# Antibody variants against tRNA(adenine(34)) deaminase

The target was tRNA(adenine(34)) deaminase from Pseudomonadota.

Target sequence: MASVLCPRRALGVQDHPQAIWYESALAMRRLAESWGDQPYGAVLVQGSAIIGNGPSRVVKNGNPDAHAEREAIRDAVATVGAEAVRGSVLYSTSRPCYTCERAAAKAGVARMYFGPALQDAGVPGGG

Starting antibody Fv, numbered sequentially along each chain: VH: QVQLVQSGAEVKKPGSSVKVSCKASGYTSTSYYSSWVRQAPGQGLEYLGIILDGGNFSNYNEKFKGRVTITADKSTSTAYMELSSLRSEDTAVYYCARNNRLIGREPIVTMVWGQGTMVTVSS VL: DVVMTQSPLSLPVTLGQPASISCRSSQSLLSDLGVTLLYWFQQRPGQSPRRLIYEASKRASGVPDRFSGSGSGTDFTLKISRVEAEDVGVYYCMQLIEYPPTFGQGTKLEIK

Backbone model:
Amino acid sequence: MASVLCPRRALGVQDHPQAIWYESALAMRRLAESWGDQPYGAVLVQGSAIIGNGPSRVVKNGNPDAHAEREAIRDAVATVGAEAVRGSVLYSTSRPCYTCERAAAKAGVARMYFGPALQDAGVPGGG
Amino acid sequence: QVQLVQSGAEVKKPGSSVKVSCKASGYTSTSYYSSWVRQAPGQGLEYLGIILDGGNFSNYNEKFKGRVTITADKSTSTAYMELSSLRSEDTAVYYCARNNRLIGREPIVTMVWGQGTMVTVSS
Amino acid sequence: DVVMTQSPLSLPVTLGQPASISCRSSQSLLSDLGVTLLYWFQQRPGQSPRRLIYEASKRASGVPDRFSGSGSGTDFTLKISRVEAEDVGVYYCMQLIEYPPTFGQGTKLEIK
Repeated sequence: MASVLCPRRALGVQDHPQAIWYESALAMRRLAESWGDQPYGAVLVQGSAIIGNGPSRVVKNGNPDAHAEREAIRDAVATVGAEAVRGSVLYSTSRPCYTCERAAAKAGVARMYFGPALQDAGVPGGG
Repeated sequence: QVQLVQSGAEVKKPGSSVKVSCKASGYTSTSYYSSWVRQAPGQGLEYLGIILDGGNFSNYNEKFKGRVTITADKSTSTAYMELSSLRSEDTAVYYCARNNRLIGREPIVTMVWGQGTMVTVSS
Repeated sequence: DVVMTQSPLSLPVTLGQPASISCRSSQSLLSDLGVTLLYWFQQRPGQSPRRLIYEASKRASGVPDRFSGSGSGTDFTLKISRVEAEDVGVYYCMQLIEYPPTFGQGTKLEIK
């Protein structure tokens, strides 16, 4: 196991969370609300680009696991491929739940932020 | 309804470069990406790379490393693919494809393809 | 690279009859998120490809319900329940599990 330390870009994370990405997560929440879904939204960001969009689809898809965070990751994986998702940053309108955090870890997401204060949920736990 | 119109056919000598344009018309979502794929005569499809958000993210097929550059101009809704150090085996139809991420009922962006651009590399 | 192998490479079919095309990958296309990254494209004579099936079994918008995809892991099938004249063309499978995306060799569907 290589010890990773210190340089800003060693883990593929941004220097600090950016409000523009949270605004995009909010747009996903509004989309989910427009469908009568749970009021949650998320986006997955790689570098300076949104690679995945995640409105909640729990109601729309009849799937209790289709949380906004998982949908953002699923969309990214299905769009750019699983390898290209590694090192990305998740922005969510709410604190990621345990299963969303595990999905983010398995996908190789580097960091997670949530809420209007851009709270740092950290590196997803590998469980 | 998005349409993609590519630049016209080109004939090139080995060692030169080609730059193919792909212009989108019609309104698209705020989130989209452009892919490039080629097809040699009588052959199957081969992926070149992808660009997102006007160049903020790109990923390339390693087979073409150092020879392919994909760019975009968001103000004109145009993507470009440049292939350098051309060889006879680069003779192909080059397609752009744009994945318009539709927000709504579809979880996957509807893919629209350009008409293709024939690039012929011969001495 | 992930190798995608299609069979048959040539598929003559009588109008109104079913058609079935196989695609096999050199590794599993199931991602850790349970999404199968297998796609089917149709290329009619003289036209650009279009996407038929995404995520192994989901029809793209505007694709007739006579097209269906199935399979998992490394083995996948595209079926056309009743072949129509406009179905003539070449069909490709593609994977997104590993970069670069790769395509099968294509299956040419013809009316006999």

All structures and outcomes here are a model's predictions, unconfirmed by experiment.

## Step 1: Heavy-chain 101 and light-chain 35

Mutating R to Q at heavy-chain position 101 and V to M at light-chain position 35 left computed binding about level. The arginine had touched target I51 and hydrogen-bonded to its backbone; glutamine bonded to target N53 instead. Methionine kept valine's contact with target R74 and added V77. The starting antibody remained the working design.

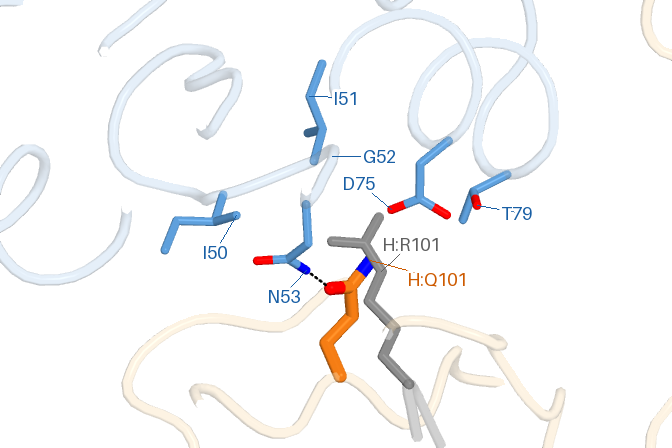
Heavy-chain R (gray) to Q (orange) at position 101, with target residues including I51 and N53 in blue. In every panel, a dashed line is a polar contact in that particular model; some don't hold up in repeat predictions, and the text doesn't count them.

## Step 2: Heavy-chain 104

G to T at heavy-chain position 104 ranked about the same and was not kept. Glycine had grazed target L31, and threonine only brushed L31 and W35. New packing elsewhere, against target M28 and V80, brought no clear benefit.

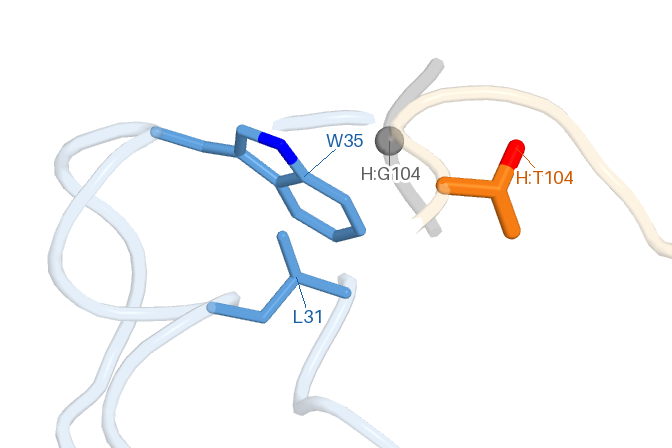
Heavy-chain G to T at position 104, with target L31 and W35.

## Step 3: Heavy-chain 101

With R to W at heavy-chain position 101, computed binding fell sharply. Arginine had rested against target I51, but this variant could not be placed reliably. The rigid indole may be too bulky for a site that accepted glutamine.

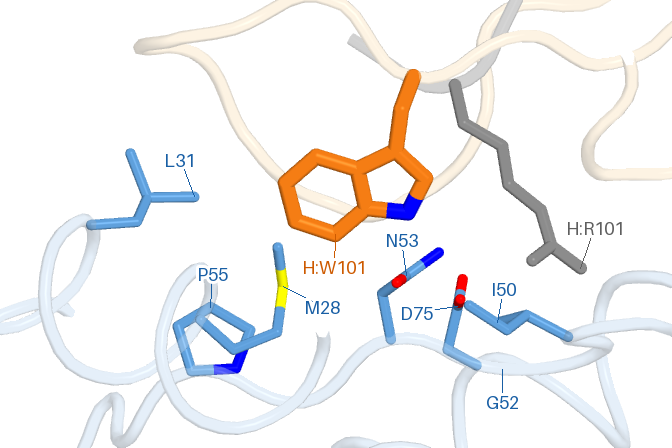
Heavy-chain R to W at position 101, with target I50, N53 and D75.

## Step 4: Heavy-chain 108 and light-chain 35

Pairing I to E at heavy-chain position 108 with V to L at light-chain position 35 made little difference to the ranking. Neither residue at 108 held a steady target contact. Leucine, like methionine, reached target V77 as well as R74, while the antibody shifted and light-chain L33 lost target I73. Neither mutation was retained.

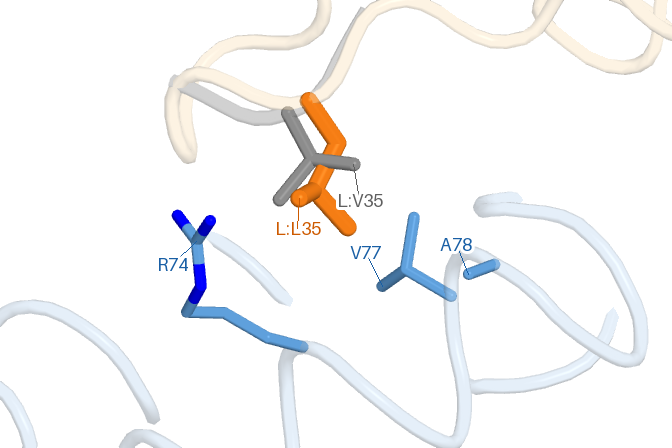
Light-chain V to L at position 35, with target R74 and V77.

## Step 5: Heavy-chain 104

G to I at heavy-chain position 104 was computed to be roughly neutral. Like glycine, isoleucine only skimmed target L31, so its extra hydrophobic surface apparently went unused. The working design stood.

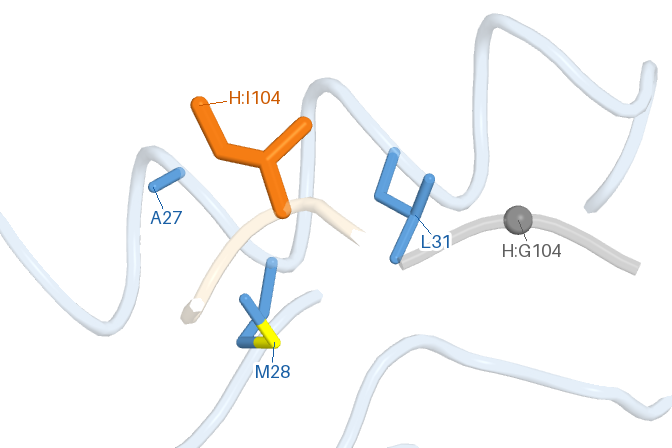
Heavy-chain G to I at position 104, with target M28 and L31 and the old binder overlaid on the new pose.

## Step 6: Light-chain 96 and 99

Two light-chain mutations, L to G at position 96 and Y to P at position 99, made the antibody far less likely to bind, by the model. The original residues had lightly touched the target between A78 and E83, and the variant had no dependable placement. Glycine loosens a backbone and proline constrains it, so either could have distorted the loop.

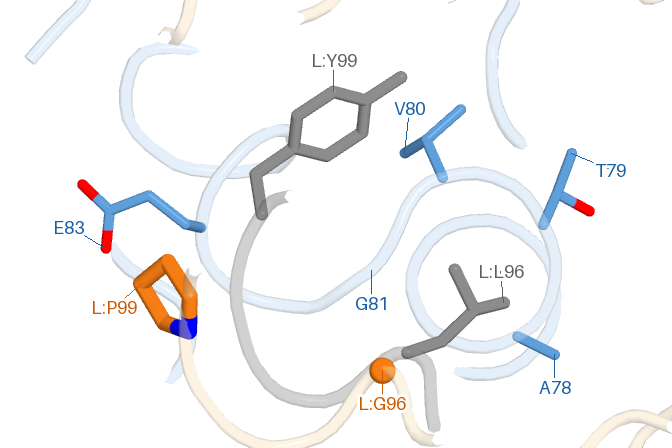
Light-chain L to G at position 96 and Y to P at position 99, with target V80, G81 and E83.

## Step 7: Light-chain 33

Computed binding went up with L to F at light-chain position 33. Leucine had touched target I73 and A103; phenylalanine lay against I73, V77, K106 and A107. The ring plausibly covered this largely nonpolar helical surface better. The antibody also shifted, gaining hydrogen bonds from heavy-chain Y33 and R101 to target T79 and N53, respectively. This became the working design.

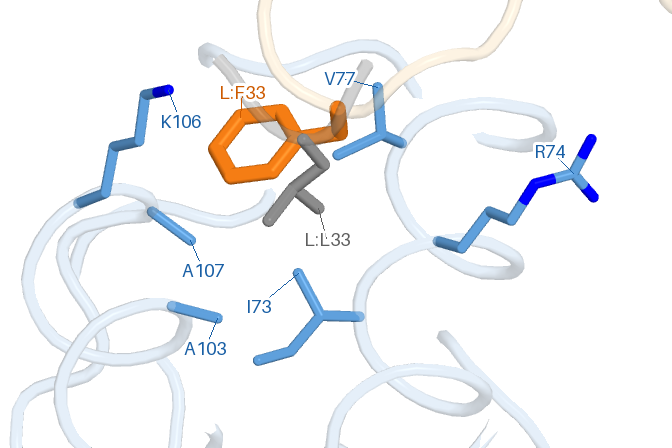
Light-chain L to F at position 33, with target I73, V77, K106 and A107.

## Step 8: Light-chain 58

K to D at light-chain position 58 was computed to be strongly unfavorable. Lysine had sat near target R74, another positive charge, so an acid might have been expected to help. Instead, no credible complex emerged, and the contacts do not explain why.

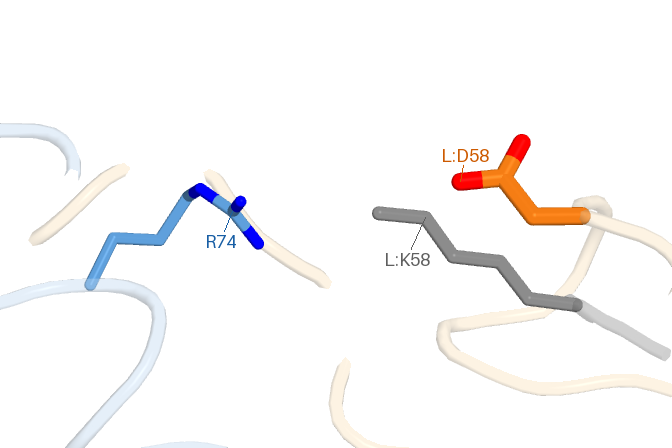
Light-chain K to D at position 58, with target R74.

## Step 9: Heavy-chain 101

The ranking hardly moved with R to L at heavy-chain position 101. In the working design, arginine formed a salt bridge with target D75 and hydrogen bonds with N53 and T79. Leucine simply leaned on target I51, suggesting that those polar links were replaceable. Arginine stayed.

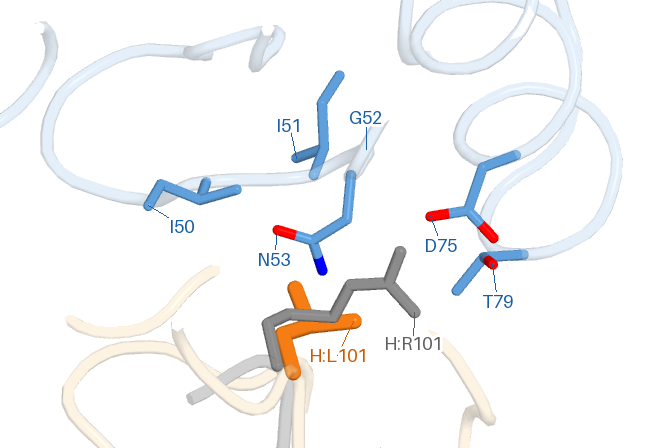
Heavy-chain R to L at position 101, with target I51, D75 and T79.

## Step 10: Heavy-chain 33 and 100

Together, heavy-chain Y to F at position 33 and N to T at position 100 raised computed binding greatly. Lacking tyrosine's hydroxyl, phenylalanine lost a hydrogen bond to the target's T79 backbone, but still contacted T79 and V80 and added I51. Position 100 had no stable target contact before or after, though it might influence loop shape. Elsewhere, heavy-chain E106 gained a salt bridge with target R57. Both mutations were carried forward, and their contributions cannot be separated.

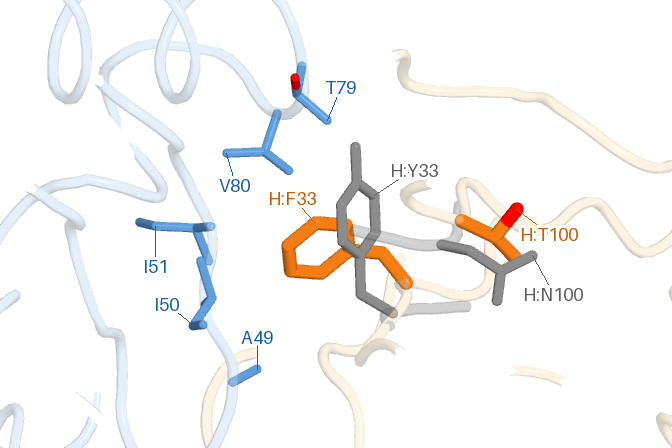
Heavy-chain Y to F at position 33 and N to T at position 100, with target I51, T79 and V80.

## Step 11: Light-chain 96

L to Y at light-chain position 96 ranked worse than the new working design. Tyrosine preserved leucine's packing against target V80 and G81 and added a hydrogen bond to the V80 backbone, so the contacts leave the decline unexplained.

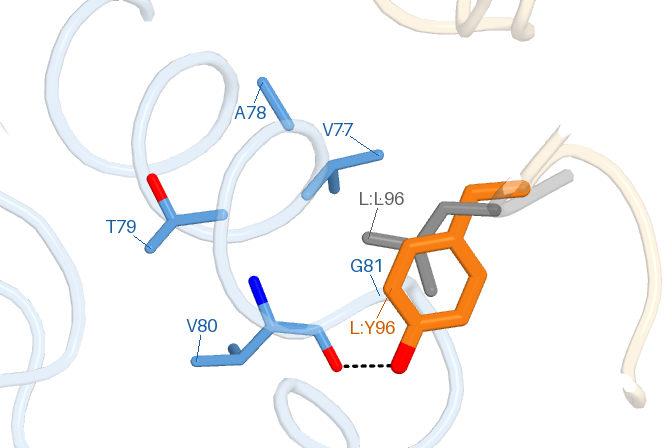
Light-chain L to Y at position 96, with target V80 and G81.

## Step 12: Light-chain 35

After V to W at light-chain position 35, computed binding dropped steeply. Valine had nestled against target R74, whereas the tryptophan variant found no convincing fit. Since methionine and leucine were tolerated in earlier pairs, the large ring probably exceeded the available room.

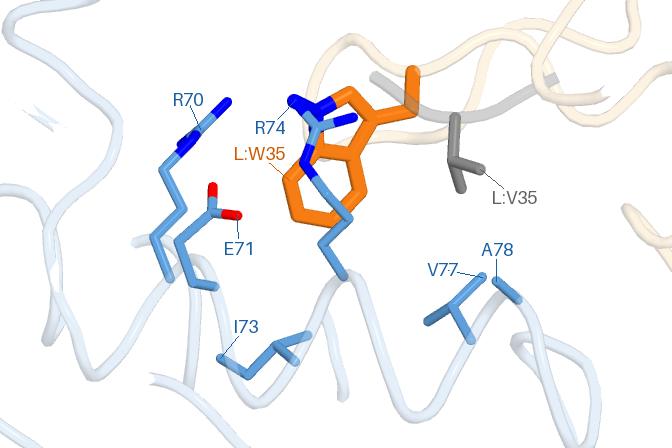
Light-chain V to W at position 35, with target R74, V77 and A78.

## Step 13: Heavy-chain 105 and light-chain 33

Combining R to E at heavy-chain position 105 with F to L at light-chain position 33 left computed binding essentially unchanged. Either residue at 105 made only glancing contact around target L31. Leucine held target I73 and V77 but lost K106 and A107. Glutamate may have offset that loss, or the ring may have mattered less by now. Neither mutation was adopted.

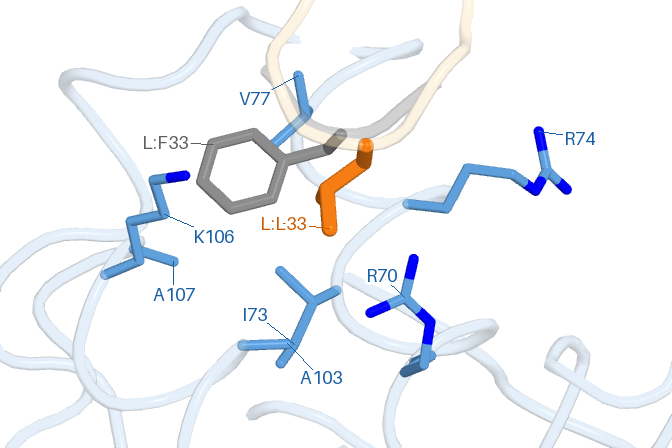
Light-chain F to L at position 33, with target I73, V77, K106 and A107.

## Step 14: Light-chain 96

L to R at light-chain position 96 made binding less likely, by the model. Arginine kept leucine's contact with target G81 but lost V80. Taken with the tyrosine result, this suggests that the spot suits a compact, nonpolar side chain.

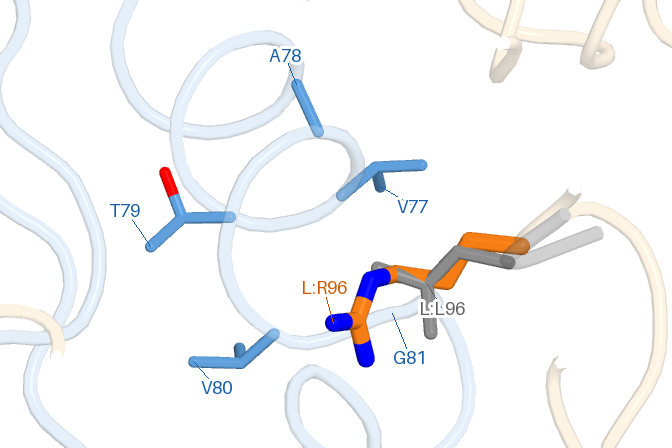
Light-chain L to R at position 96, with target V80 and G81.

## Step 15: Heavy-chain 104 and light-chain 37

The variant with G to P at heavy-chain position 104 and L to F at light-chain position 37 ranked far worse. Where glycine had grazed target L31, proline engaged W35 and K60, while phenylalanine kept leucine's contacts with target V77 and A78. However, the antibody moved, and heavy-chain F33 lost target I51 and V80. That loss may explain the result, and either mutation could be responsible.

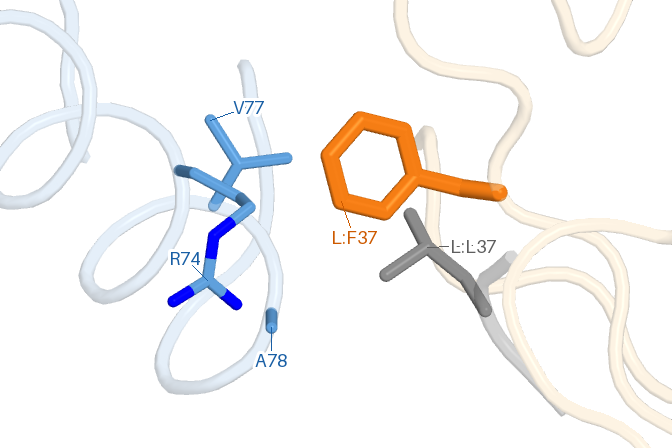
Light-chain L to F at position 37, with target V77 and A78.

## Step 16: Heavy-chain 53

D to V at heavy-chain position 53 was computed to be favorable and joined the working design. Aspartate had brushed target S48 and A49, and valine brushed only A49. Nearby, heavy-chain S31 and G54 gained hydrogen bonds to the target's S48 backbone, while heavy-chain N56 lost its bond to S48. Valine may therefore have acted indirectly, by resettling its loop.

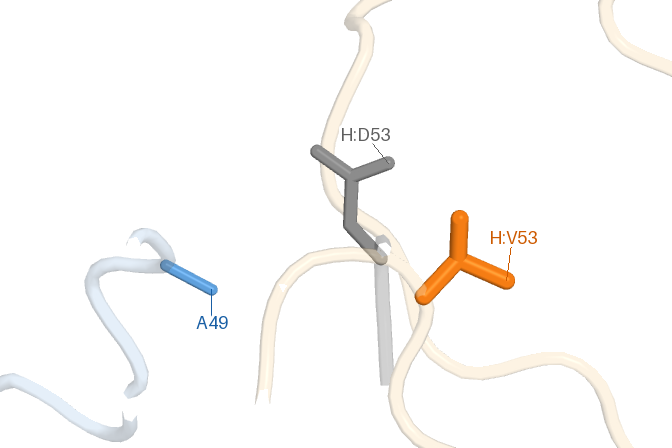
Heavy-chain D to V at position 53, with target A49.

## The resulting design

The best design came from step 16 and ranked far better than the start. It carried light-chain F33 and heavy-chain F33, V53 and T100.

Its sequence: VH: QVQLVQSGAEVKKPGSSVKVSCKASGYTSTSYFSSWVRQAPGQGLEYLGIILVGGNFSNYNEKFKGRVTITADKSTSTAYMELSSLRSEDTAVYYCARNTRLIGREPIVTMVWGQGTMVTVSS VL: DVVMTQSPLSLPVTLGQPASISCRSSQSLLSDFGVTLLYWFQQRPGQSPRRLIYEASKRASGVPDRFSGSGSGTDFTLKISRVEAEDVGVYYCMQLIEYPPTFGQGTKLEIK

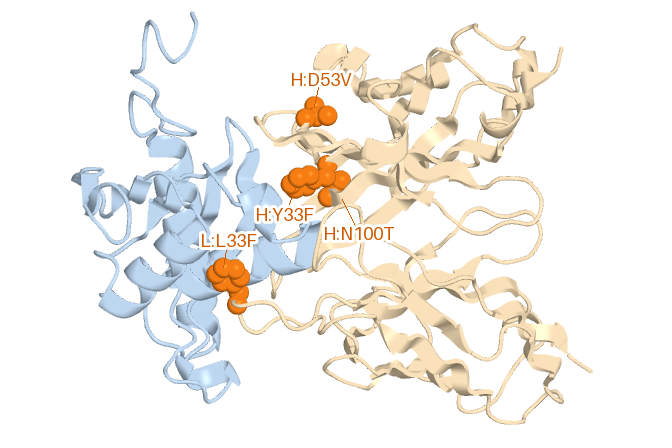
The final complex, with the target pale blue, the antibody pale orange and side chains that differ from the start as orange spheres.

## What this target wants

The predictions favor nonpolar packing around target V77 to V80 and I51. On the light chain, that means phenylalanine at 33 (though leucine sufficed in one pairing), a modest aliphatic residue at 35, and leucines at 37 and 96. On the heavy chain, it means F33, tested only alongside T100, with L52 against target I51 and valine next door at 53.

Salt bridges from light-chain E55 to target R74 and heavy-chain E106 to target R57 accompanied this packing, although neither was varied. Heavy-chain 101 accepted arginine, glutamine or leucine, and enlarging heavy-chain 104 gained nothing.

The model argues against tryptophan at heavy-chain 101 or light-chain 35, aspartate at light-chain 58, tyrosine or arginine at light-chain 96, and both proline-containing pairs.